Reading a nanobody interface through its side chains

A tryptophan, with its broad double ring, sits in a loop on the surface of our target, a predicted nucleotidyltransferase from Gracilibacillus. Beside it lie a helix and several strands that mix charged and nonpolar side chains. The binder is a nanobody, whose variable loops are called CDR1, CDR2 and CDR3.

The target sequence, possibly one domain of the protein: MRMEKLYNQIQNIAKHYFEIEKIVLFGSRAHNDHEDRSDIDLAVIAPKLTETNWFLFTEEIENLETLLKFDLIRWEHAPKELCFEIDKCNETIYLRQRDRN

The starting nanobody: EVQLQASGGGLVQAGGSLRLSCAASGSFPMINSMAWYRQSPGKERELVAKSVYGVEFYADSVKGRFTISNDAAKNTVDLQMNSLKPEDTAVYYCNAQVDVLVGGRVVEEDVWGQGTQVTVSS

In silico complex, binder last:
């Protein structure tokens, strides 16, 4: 329930950055349902996003009101082994929608 | 609907080369990955090579001999197979993992192409 609101807030921030194509949740979040300060691990797929807009996006995410910490990775800069692990087990929390109307 | 069209199989002598090609067509929001699998007689289907948002991954048995090439603009993936061995004889399958919208939700689906036979003679 709380996580859904947080994911909605992440989605609303991401919409402001048209170069962000997709955001996936990865890591062991499903394992840690008790209070242990597990990070919210997010991988961002955004091949055309500028470094400036990456920093602005991450700052907005990190300013969300939550006790949980974010681990934000940029897919295009991540080590291959991490990308492989993310591919095995992830959940899409944001997918950029096509045109409207 | 999403369709995969694979080509390039055939018969080749050991030590030779072959290039497989796979193209995805249809309407979908995003292709997450494109991959080549193979199935040898008496074995289960196994991953050969995969490209996930441009990041390439290979089975140990083909590293250094096979190269996957992804062209996101054309939605194609090629597999260049060099230094082929009789053990590479198999039916090769193209796979894509694509996002689709079902009732407004994003669902990832596996799409498979027709198999193409690769036979490596000694």
């Amino acid at each position: 329930m709380r996580m859904e609101k947080l994911y909605n807030q992440i989605q609303n921030i991401a919409k402001h950055y048209f170069e962000i194509e997709k955001i996936v949740l990865f890591g062991s979040r499903a394992h840690n349902d008790h209070e242990d300060r597990s990070d919210i691990d997010l991988a961002v797929i955004a091949p055309k996003l500028t470094e400036t807009n990456w920093f602005l996006f991450t700052e907005e995410i990190e300013n969300l009101e939550t006790l949980l910490k974010f681990d934000l990775i940029r897919w295009e800069h991540a080590p291959k082994e991490l990308c492989f692990e993310i591919d095995k087990c992830n959940e899409t929390i944001y997918l950029r929608q096509r045109d409207r109307n | 609907e999403v369709q995969l069209q694979a080509s390039g199989g055939g018969l080749v002598q050991a030590g030779g080369s072959l290039r497989l090609s796979c193209a995805a067509s249809g309407s979908f929001p995003m292709i997450n990955s494109m991959a080549w699998y193979r199935q040898s007689p008496g074995k289960e289907r196994e991953l050969v090579a995969k490209s996930v948002y441009g990041v390439e991954f290979y089975a140990d048995s083909v590293k250094g001999r096979f190269t996957i090439s992804n062209d996101a603009a054309k939605n194609t993936v090629d597999l260049q197979m060099n230094s082929l061995k009789p053990e590479d004889t198999a039916v090769y399958y193209c796979n894509a993992q694509v996002d689709v919208l079902v009732g407004g939700r994003v669902v990832e689906e596996d799409v498979w192409g027709q198999g193409t036979q690769v036979t490596v003679s000694s």

All structures and binding effects here come from computation, not measurement. Numbering runs sequentially along each chain and follows no antibody scheme.

The tryptophan is the target's Trp75. The binder's CDR2 lies against it and the neighboring helix, while CDR1 and CDR3 meet the strand residues Lys22 and Leu95. Each step makes one or more swaps in the parent, meaning the best design so far. Swapped residues always belong to the binder, and their partners to the target.

We begin with V106Q in CDR3, where the valine rests against the target's Thr92 and Leu95. Predicted binding by the variant trails that of the parent. Glutamine reaches the same neighbors, so its polar amide probably just suits this partly greasy surface less well.

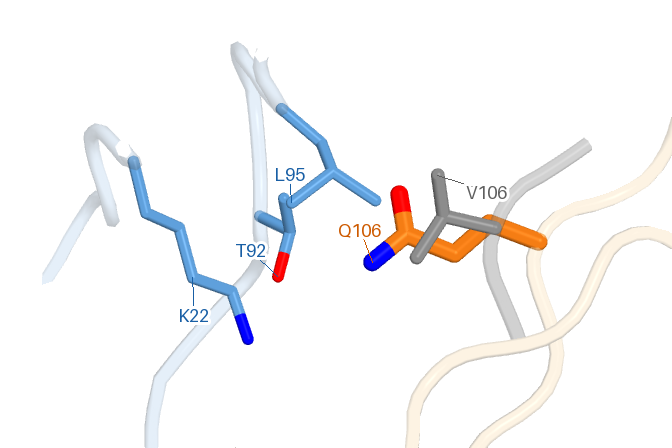
V106Q near the target's Lys22, Thr92 and Leu95, with the old side chain gray, the new one orange and target residues blue. The close-ups each come from a single predicted structure, whose polar contacts are dashed; a bond that most other predictions lack is treated as absent in the text.

Next is Y53N in CDR2. The tyrosine lies against the target's Lys22, Ile45 and Trp75, hydrogen bonds to Lys22, and makes a backbone hydrogen bond with Trp75. Here is the call: predicted binding is sharply down. The variant has no reliable docked arrangement, so we cannot read its contacts. Asparagine can hydrogen bond, but likely cannot replace the ring's broad surface.

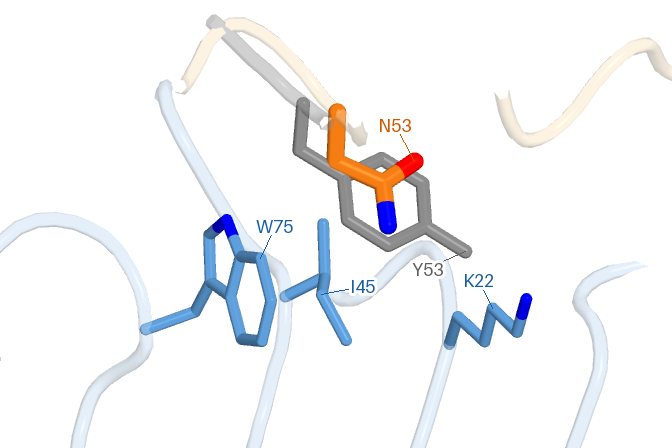
Y53N with the target's Lys22, Ile45 and Trp75.

S27G changes a CDR1 serine that has no lasting contact with the target. Swap it in and the nanobody ends up a weaker binder in the prediction. Glycine makes no steady contact either, so the contacts offer no explanation, though glycine may loosen the loop.

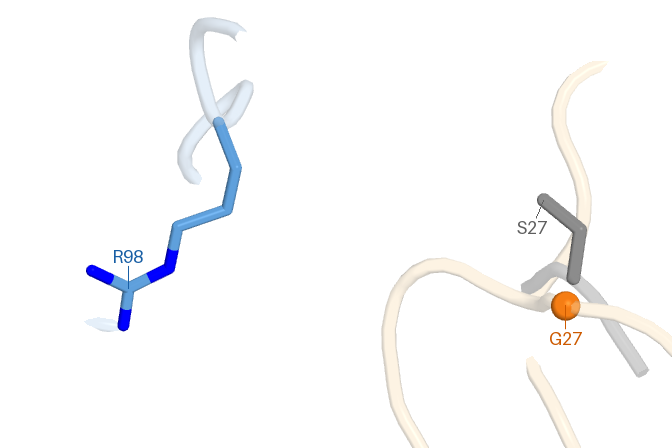
S27G with the target's Arg98.

V52W replaces a CDR2 valine that nestles against the target's Trp75 and Asp87. Modelled binding falls far behind the parent's. No dependable complex emerges, and a plausible reading is that the double ring overfills a space sized for valine.

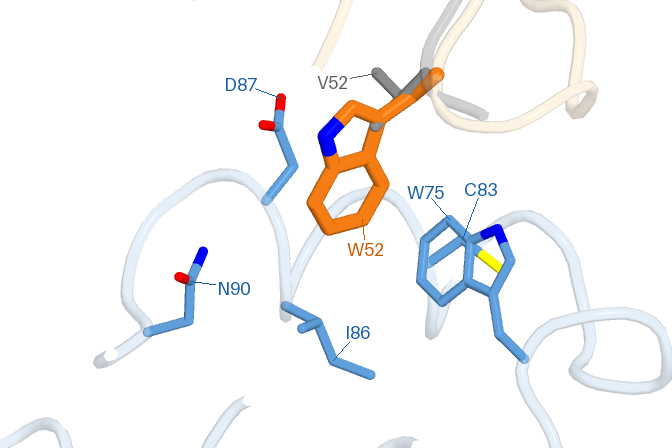
V52W among the target's Trp75, Cys83, Ile86, Asp87 and Asn90.

In CDR3, D99W replaces an aspartate that forms a salt bridge, a pairing of opposite charges, with the target's Lys22 and also touches Leu95. The call is a steep drop in predicted binding. The variant's placement becomes uncertain. Tryptophan removes the charge and adds bulk, and either could be responsible.

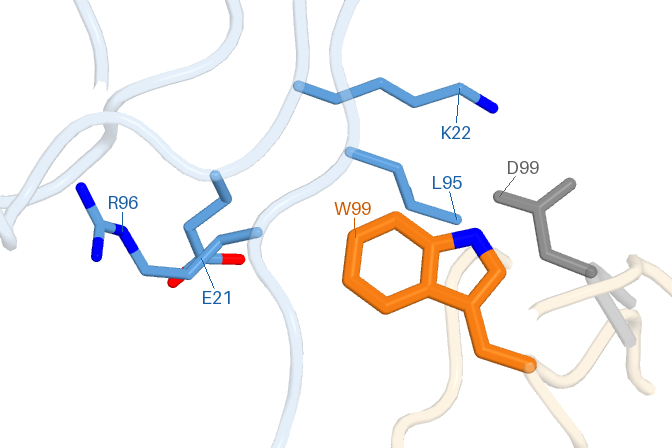
D99W with the target's Glu21, Lys22, Leu95 and Arg96.

L101Q alters a CDR3 leucine that only grazes the target's Gln97. With this swap, the nanobody is expected to bind more weakly. Glutamine brushes Gln97 just as lightly, so the contacts leave the loss unexplained.

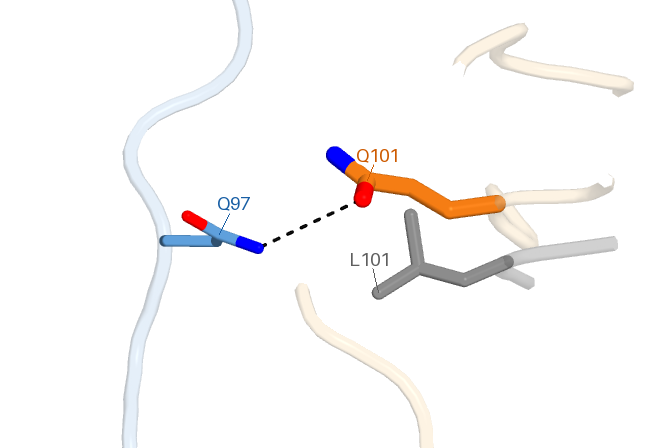
L101Q beside the target's Gln97.

Y53F removes only the hydroxyl from the tyrosine that meets Lys22, Ile45 and Trp75. Predicted binding resembles that of the parent, which stays in place. Phenylalanine loses the hydrogen bond to Lys22 but keeps the ring contacts and the backbone bond with Trp75. This suggests that the ring matters much more than the hydroxyl.

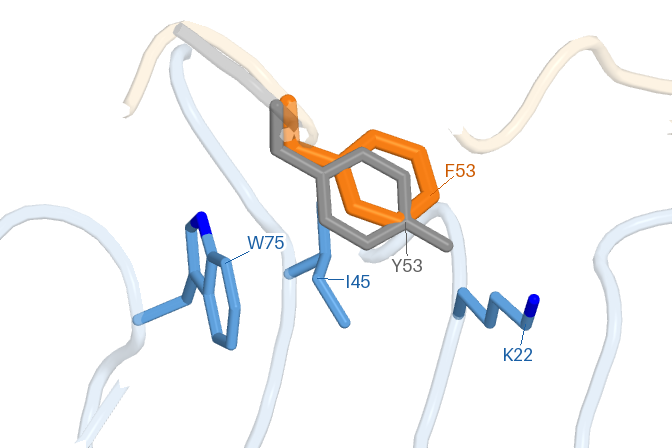
Y53F with the target's Lys22, Ile45 and Trp75.

The next step combines F28Y and V52F. Phe28 in CDR1 skims the target's Arg98, while Val52 sits against Trp75 and Asp87. For the pair, computed binding is far down, and no trustworthy arrangement is found. Crowding at position 52 would agree with V52W, but we cannot separate the effects of the two swaps.

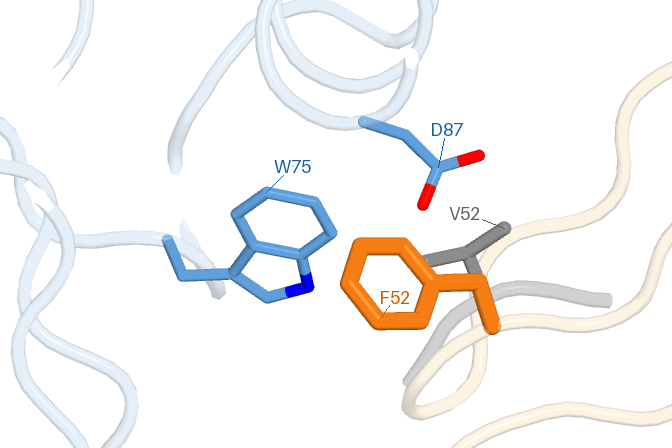
V52F with the target's Trp75 and Asp87.

D99E lengthens the acid that pairs with Lys22 and touches Leu95 by one carbon. Make this swap and the nanobody becomes a much weaker binder in the prediction, with no settled position on the target. Since the charge is preserved, the site appears to need aspartate's short reach too. A chemically conservative swap can still be a large geometric change.

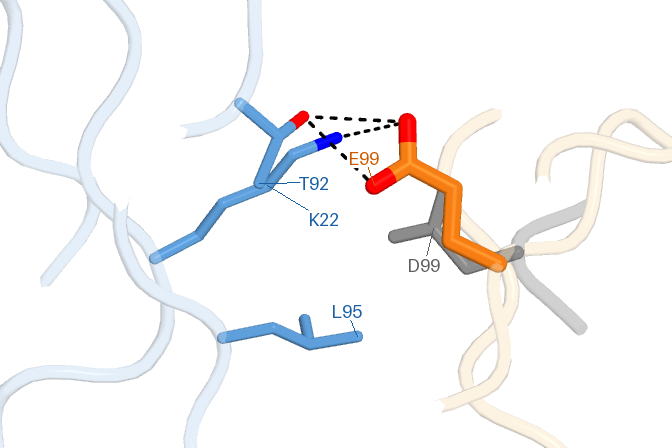
D99E with the target's Lys22, Thr92 and Leu95.

Y53E puts an acid in place of the ring lying against Lys22, Ile45 and Trp75. The variant's predicted binding lags far behind the parent's, and its docking is unreliable. Glutamate could in principle pair with Lys22, but a charge is probably a poor neighbor for Ile45 and Trp75.

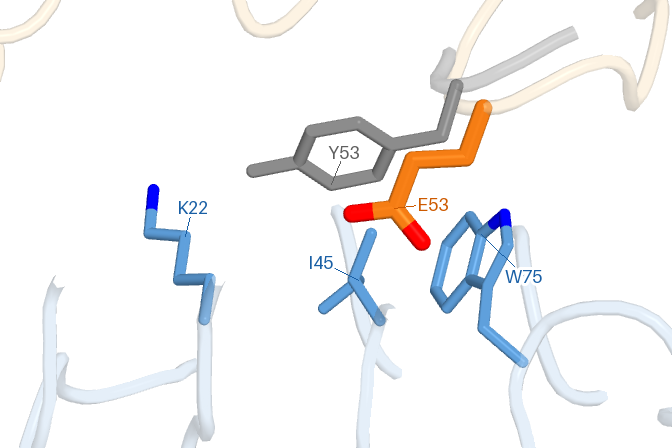
Y53E laid onto the parent's pose, with the target's Lys22, Ile45 and Trp75.

Y53S offers the same target residues a hydroxyl on a very short side chain. The call for modelled binding is a large fall. No credible complex forms, presumably because serine leaves the ring's space empty.

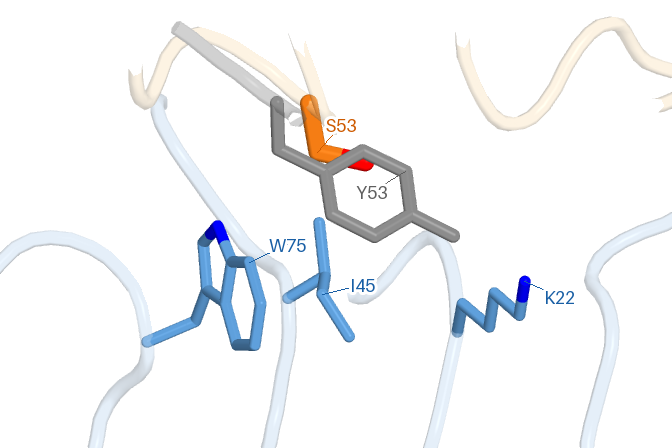
Y53S with the target's Lys22, Ile45 and Trp75.

V52R exchanges the valine beside Trp75 and Asp87 for a long, positive side chain. Swap it in and the nanobody is predicted to bind far more weakly. We might imagine a salt bridge to Asp87, but no convincing arrangement appears. Like the aromatic replacements, arginine is probably too large.

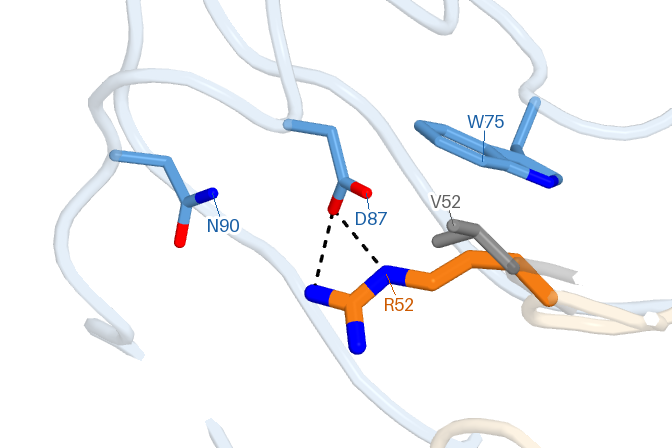
V52R with the target's Trp75, Asp87 and Asn90.

Y53D places a short acid where tyrosine meets Lys22, Ile45 and Trp75. Computed binding falls well short of the parent's, and the variant cannot be placed with confidence. As with glutamate, a nearby opposite charge seems unable to pay for the lost aromatic surface.

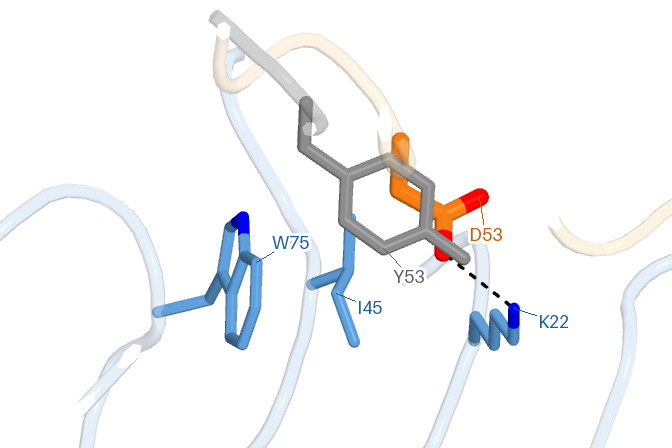
Y53D with the target's Lys22, Ile45 and Trp75.

V106Y brings a ring to the valine's position against Thr92 and Leu95. Here the call is flat predicted binding, so the parent stays. Tyrosine keeps those neighbors, and the binder's Arg105 gains a salt bridge with the target's Glu91, without net benefit. Set beside V106Q, this suggests that the position tolerates bulk that offers nonpolar surface.

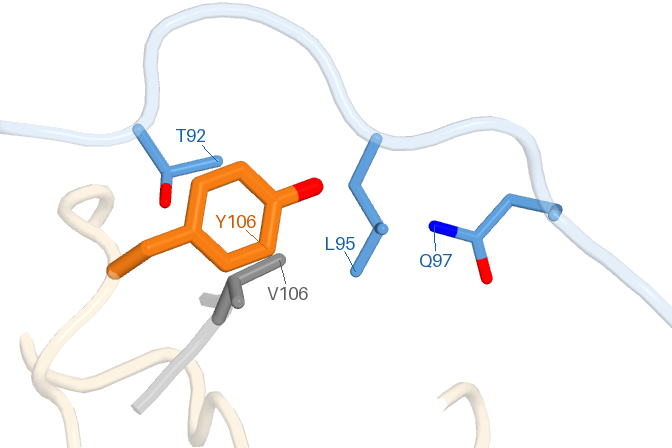
V106Y with the target's Thr92, Leu95 and Gln97.

K50Y replaces the CDR2 lysine that forms a salt bridge with the target's Asp87. With tyrosine there, the nanobody ends up a far weaker binder in the prediction, and its placement is doubtful. Losing the charge pair is a likely cause, though the ring may also fit poorly.

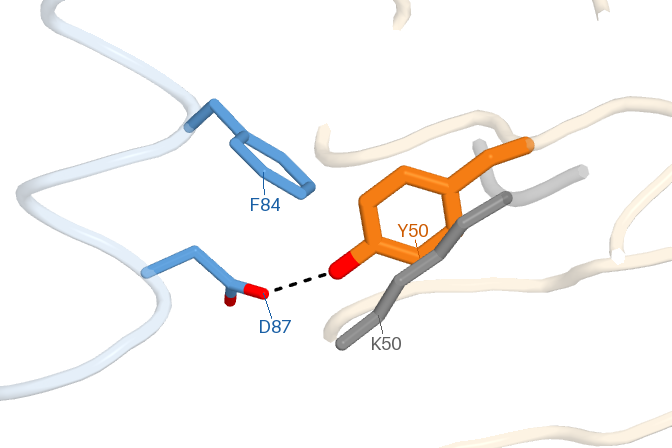
K50Y with the target's Phe84 and Asp87.

V55T changes a CDR2 valine that touches the target's Trp75, Lys80 and Cys83. Predicted binding surpasses that of the parent, and the variant becomes the new parent. Threonine stays against Trp75 and Cys83, loses touch with Lys80, and gains a hydrogen bond to Trp75. It has nearly valine's shape with a hydroxyl in place of a methyl, so it probably adds the bond with little disturbance.

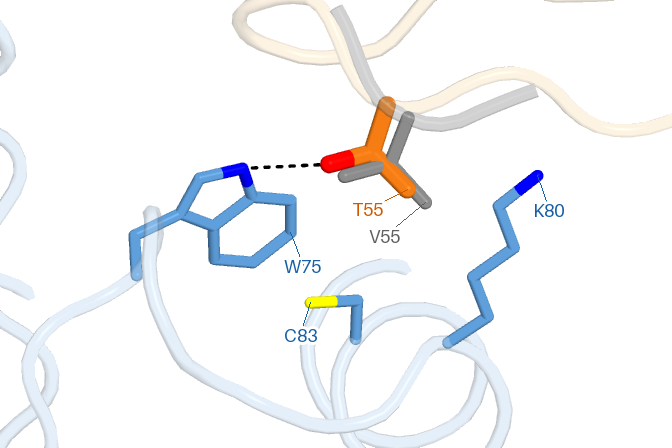
V55T with the target's Trp75, Lys80 and Cys83.

On this background, Y53W replaces the tyrosine that hydrogen bonds to Lys22 and lies against it, Ile45 and Trp75. The call is that predicted binding is up, and the swap is kept. Tryptophan gives up the hydrogen bond to Lys22, retains the other contacts, and reaches the target's Val24. The binder's Thr55 also regains Lys80, and its Glu56 forms a backbone hydrogen bond with that lysine. The larger ring likely covers this nonpolar patch more fully.

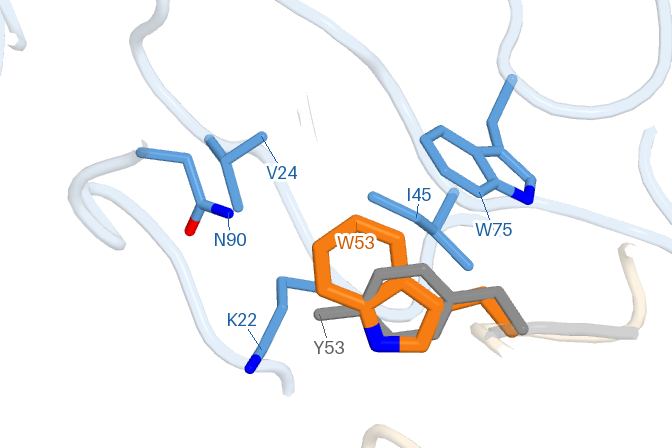
Y53W among the target's Lys22, Val24, Ile45, Trp75 and Asn90.

P29N and E56L come together. Pro29 in CDR1 rests against Leu95, and Glu56 in CDR2 has the backbone bond with Lys80. Swap in both and the nanobody ends up a stronger binder in the prediction, so both carry forward. Asn29 only brushes Leu95, Leu56 keeps the backbone bond, and the binder's Leu101 now presses against the target's Gln97. A small shift in how the loops sit may help, but neither swap can be credited alone.

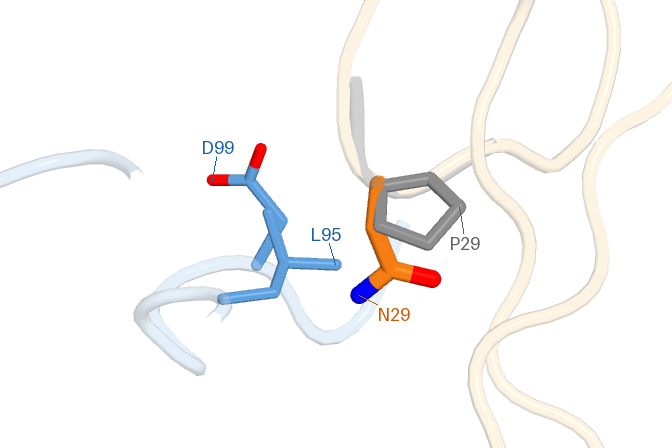
P29N with the target's Leu95 and Asp99 drawn nearby.

F57Y adds a hydroxyl to a CDR2 ring that, in this parent, lies against the target's Cys83 and Phe84. Modelled binding trails that of the parent, and the swap is dropped. Tyrosine still touches Phe84 and hydrogen bonds to its backbone, but both it and the binder's Thr55 lose contact with Cys83. The new bond apparently costs more in close fit than it returns.

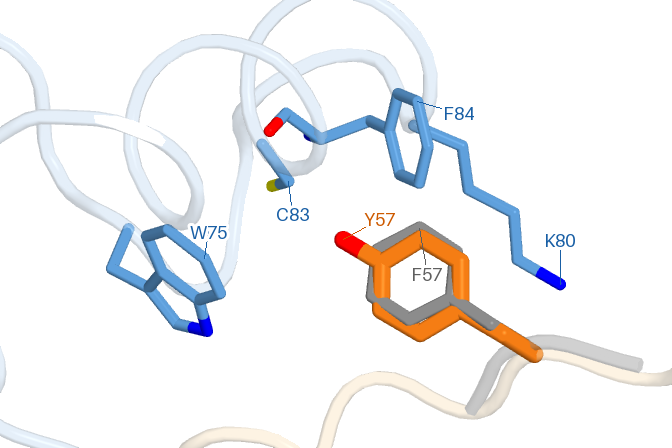
F57Y with the target's Trp75, Lys80, Cys83 and Phe84.

The best design overall carries P29N, Y53W, V55T and E56L. Its predicted binding is far stronger than that of the start, and its interface is modelled with confidence.

Its sequence: EVQLQASGGGLVQAGGSLRLSCAASGSFNMINSMAWYRQSPGKERELVAKSVWGTLFYADSVKGRFTISNDAAKNTVDLQMNSLKPEDTAVYYCNAQVDVLVGGRVVEEDVWGQGTQVTVSS

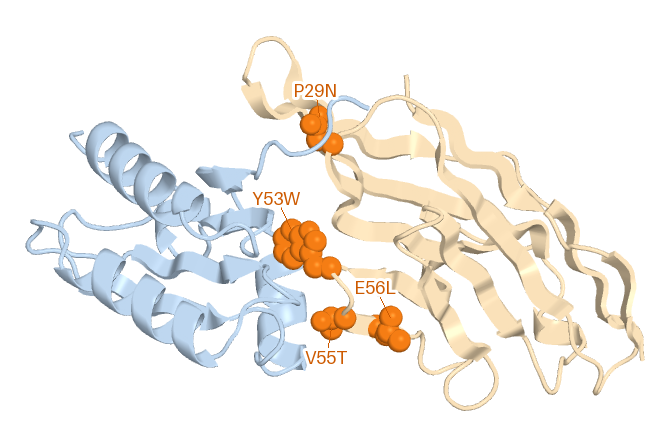
The final complex, with the target pale blue, the binder pale orange and the side chains that differ from the start as orange spheres.

What does this target want? The predictions favor a CDR2 fitted closely around its Trp75. Binder position 53 needs an aromatic ring, best of all tryptophan, over the target's Lys22, Val24, Ile45 and Trp75. Position 52 favors compact valine, position 55 a threonine that hydrogen bonds to Trp75, and position 57 phenylalanine against Cys83 and Phe84. Charge pairs flank this core, joining the binder's Lys50 to the target's Asp87 and the binder's Asp99 to the target's Lys22. Position 106 accepts valine or tyrosine near Leu95, and Asn29 and Leu56 are supported only as a pair.

The predictions disfavor small polar or acidic residues at 53, bulk at 52, tyrosine at 50 or 57, and even glutamate in place of Asp99. They also disfavor glutamine at 101 or 106 and glycine at 27. Across the site, a new polar contact seems to help only when the surrounding fit is preserved.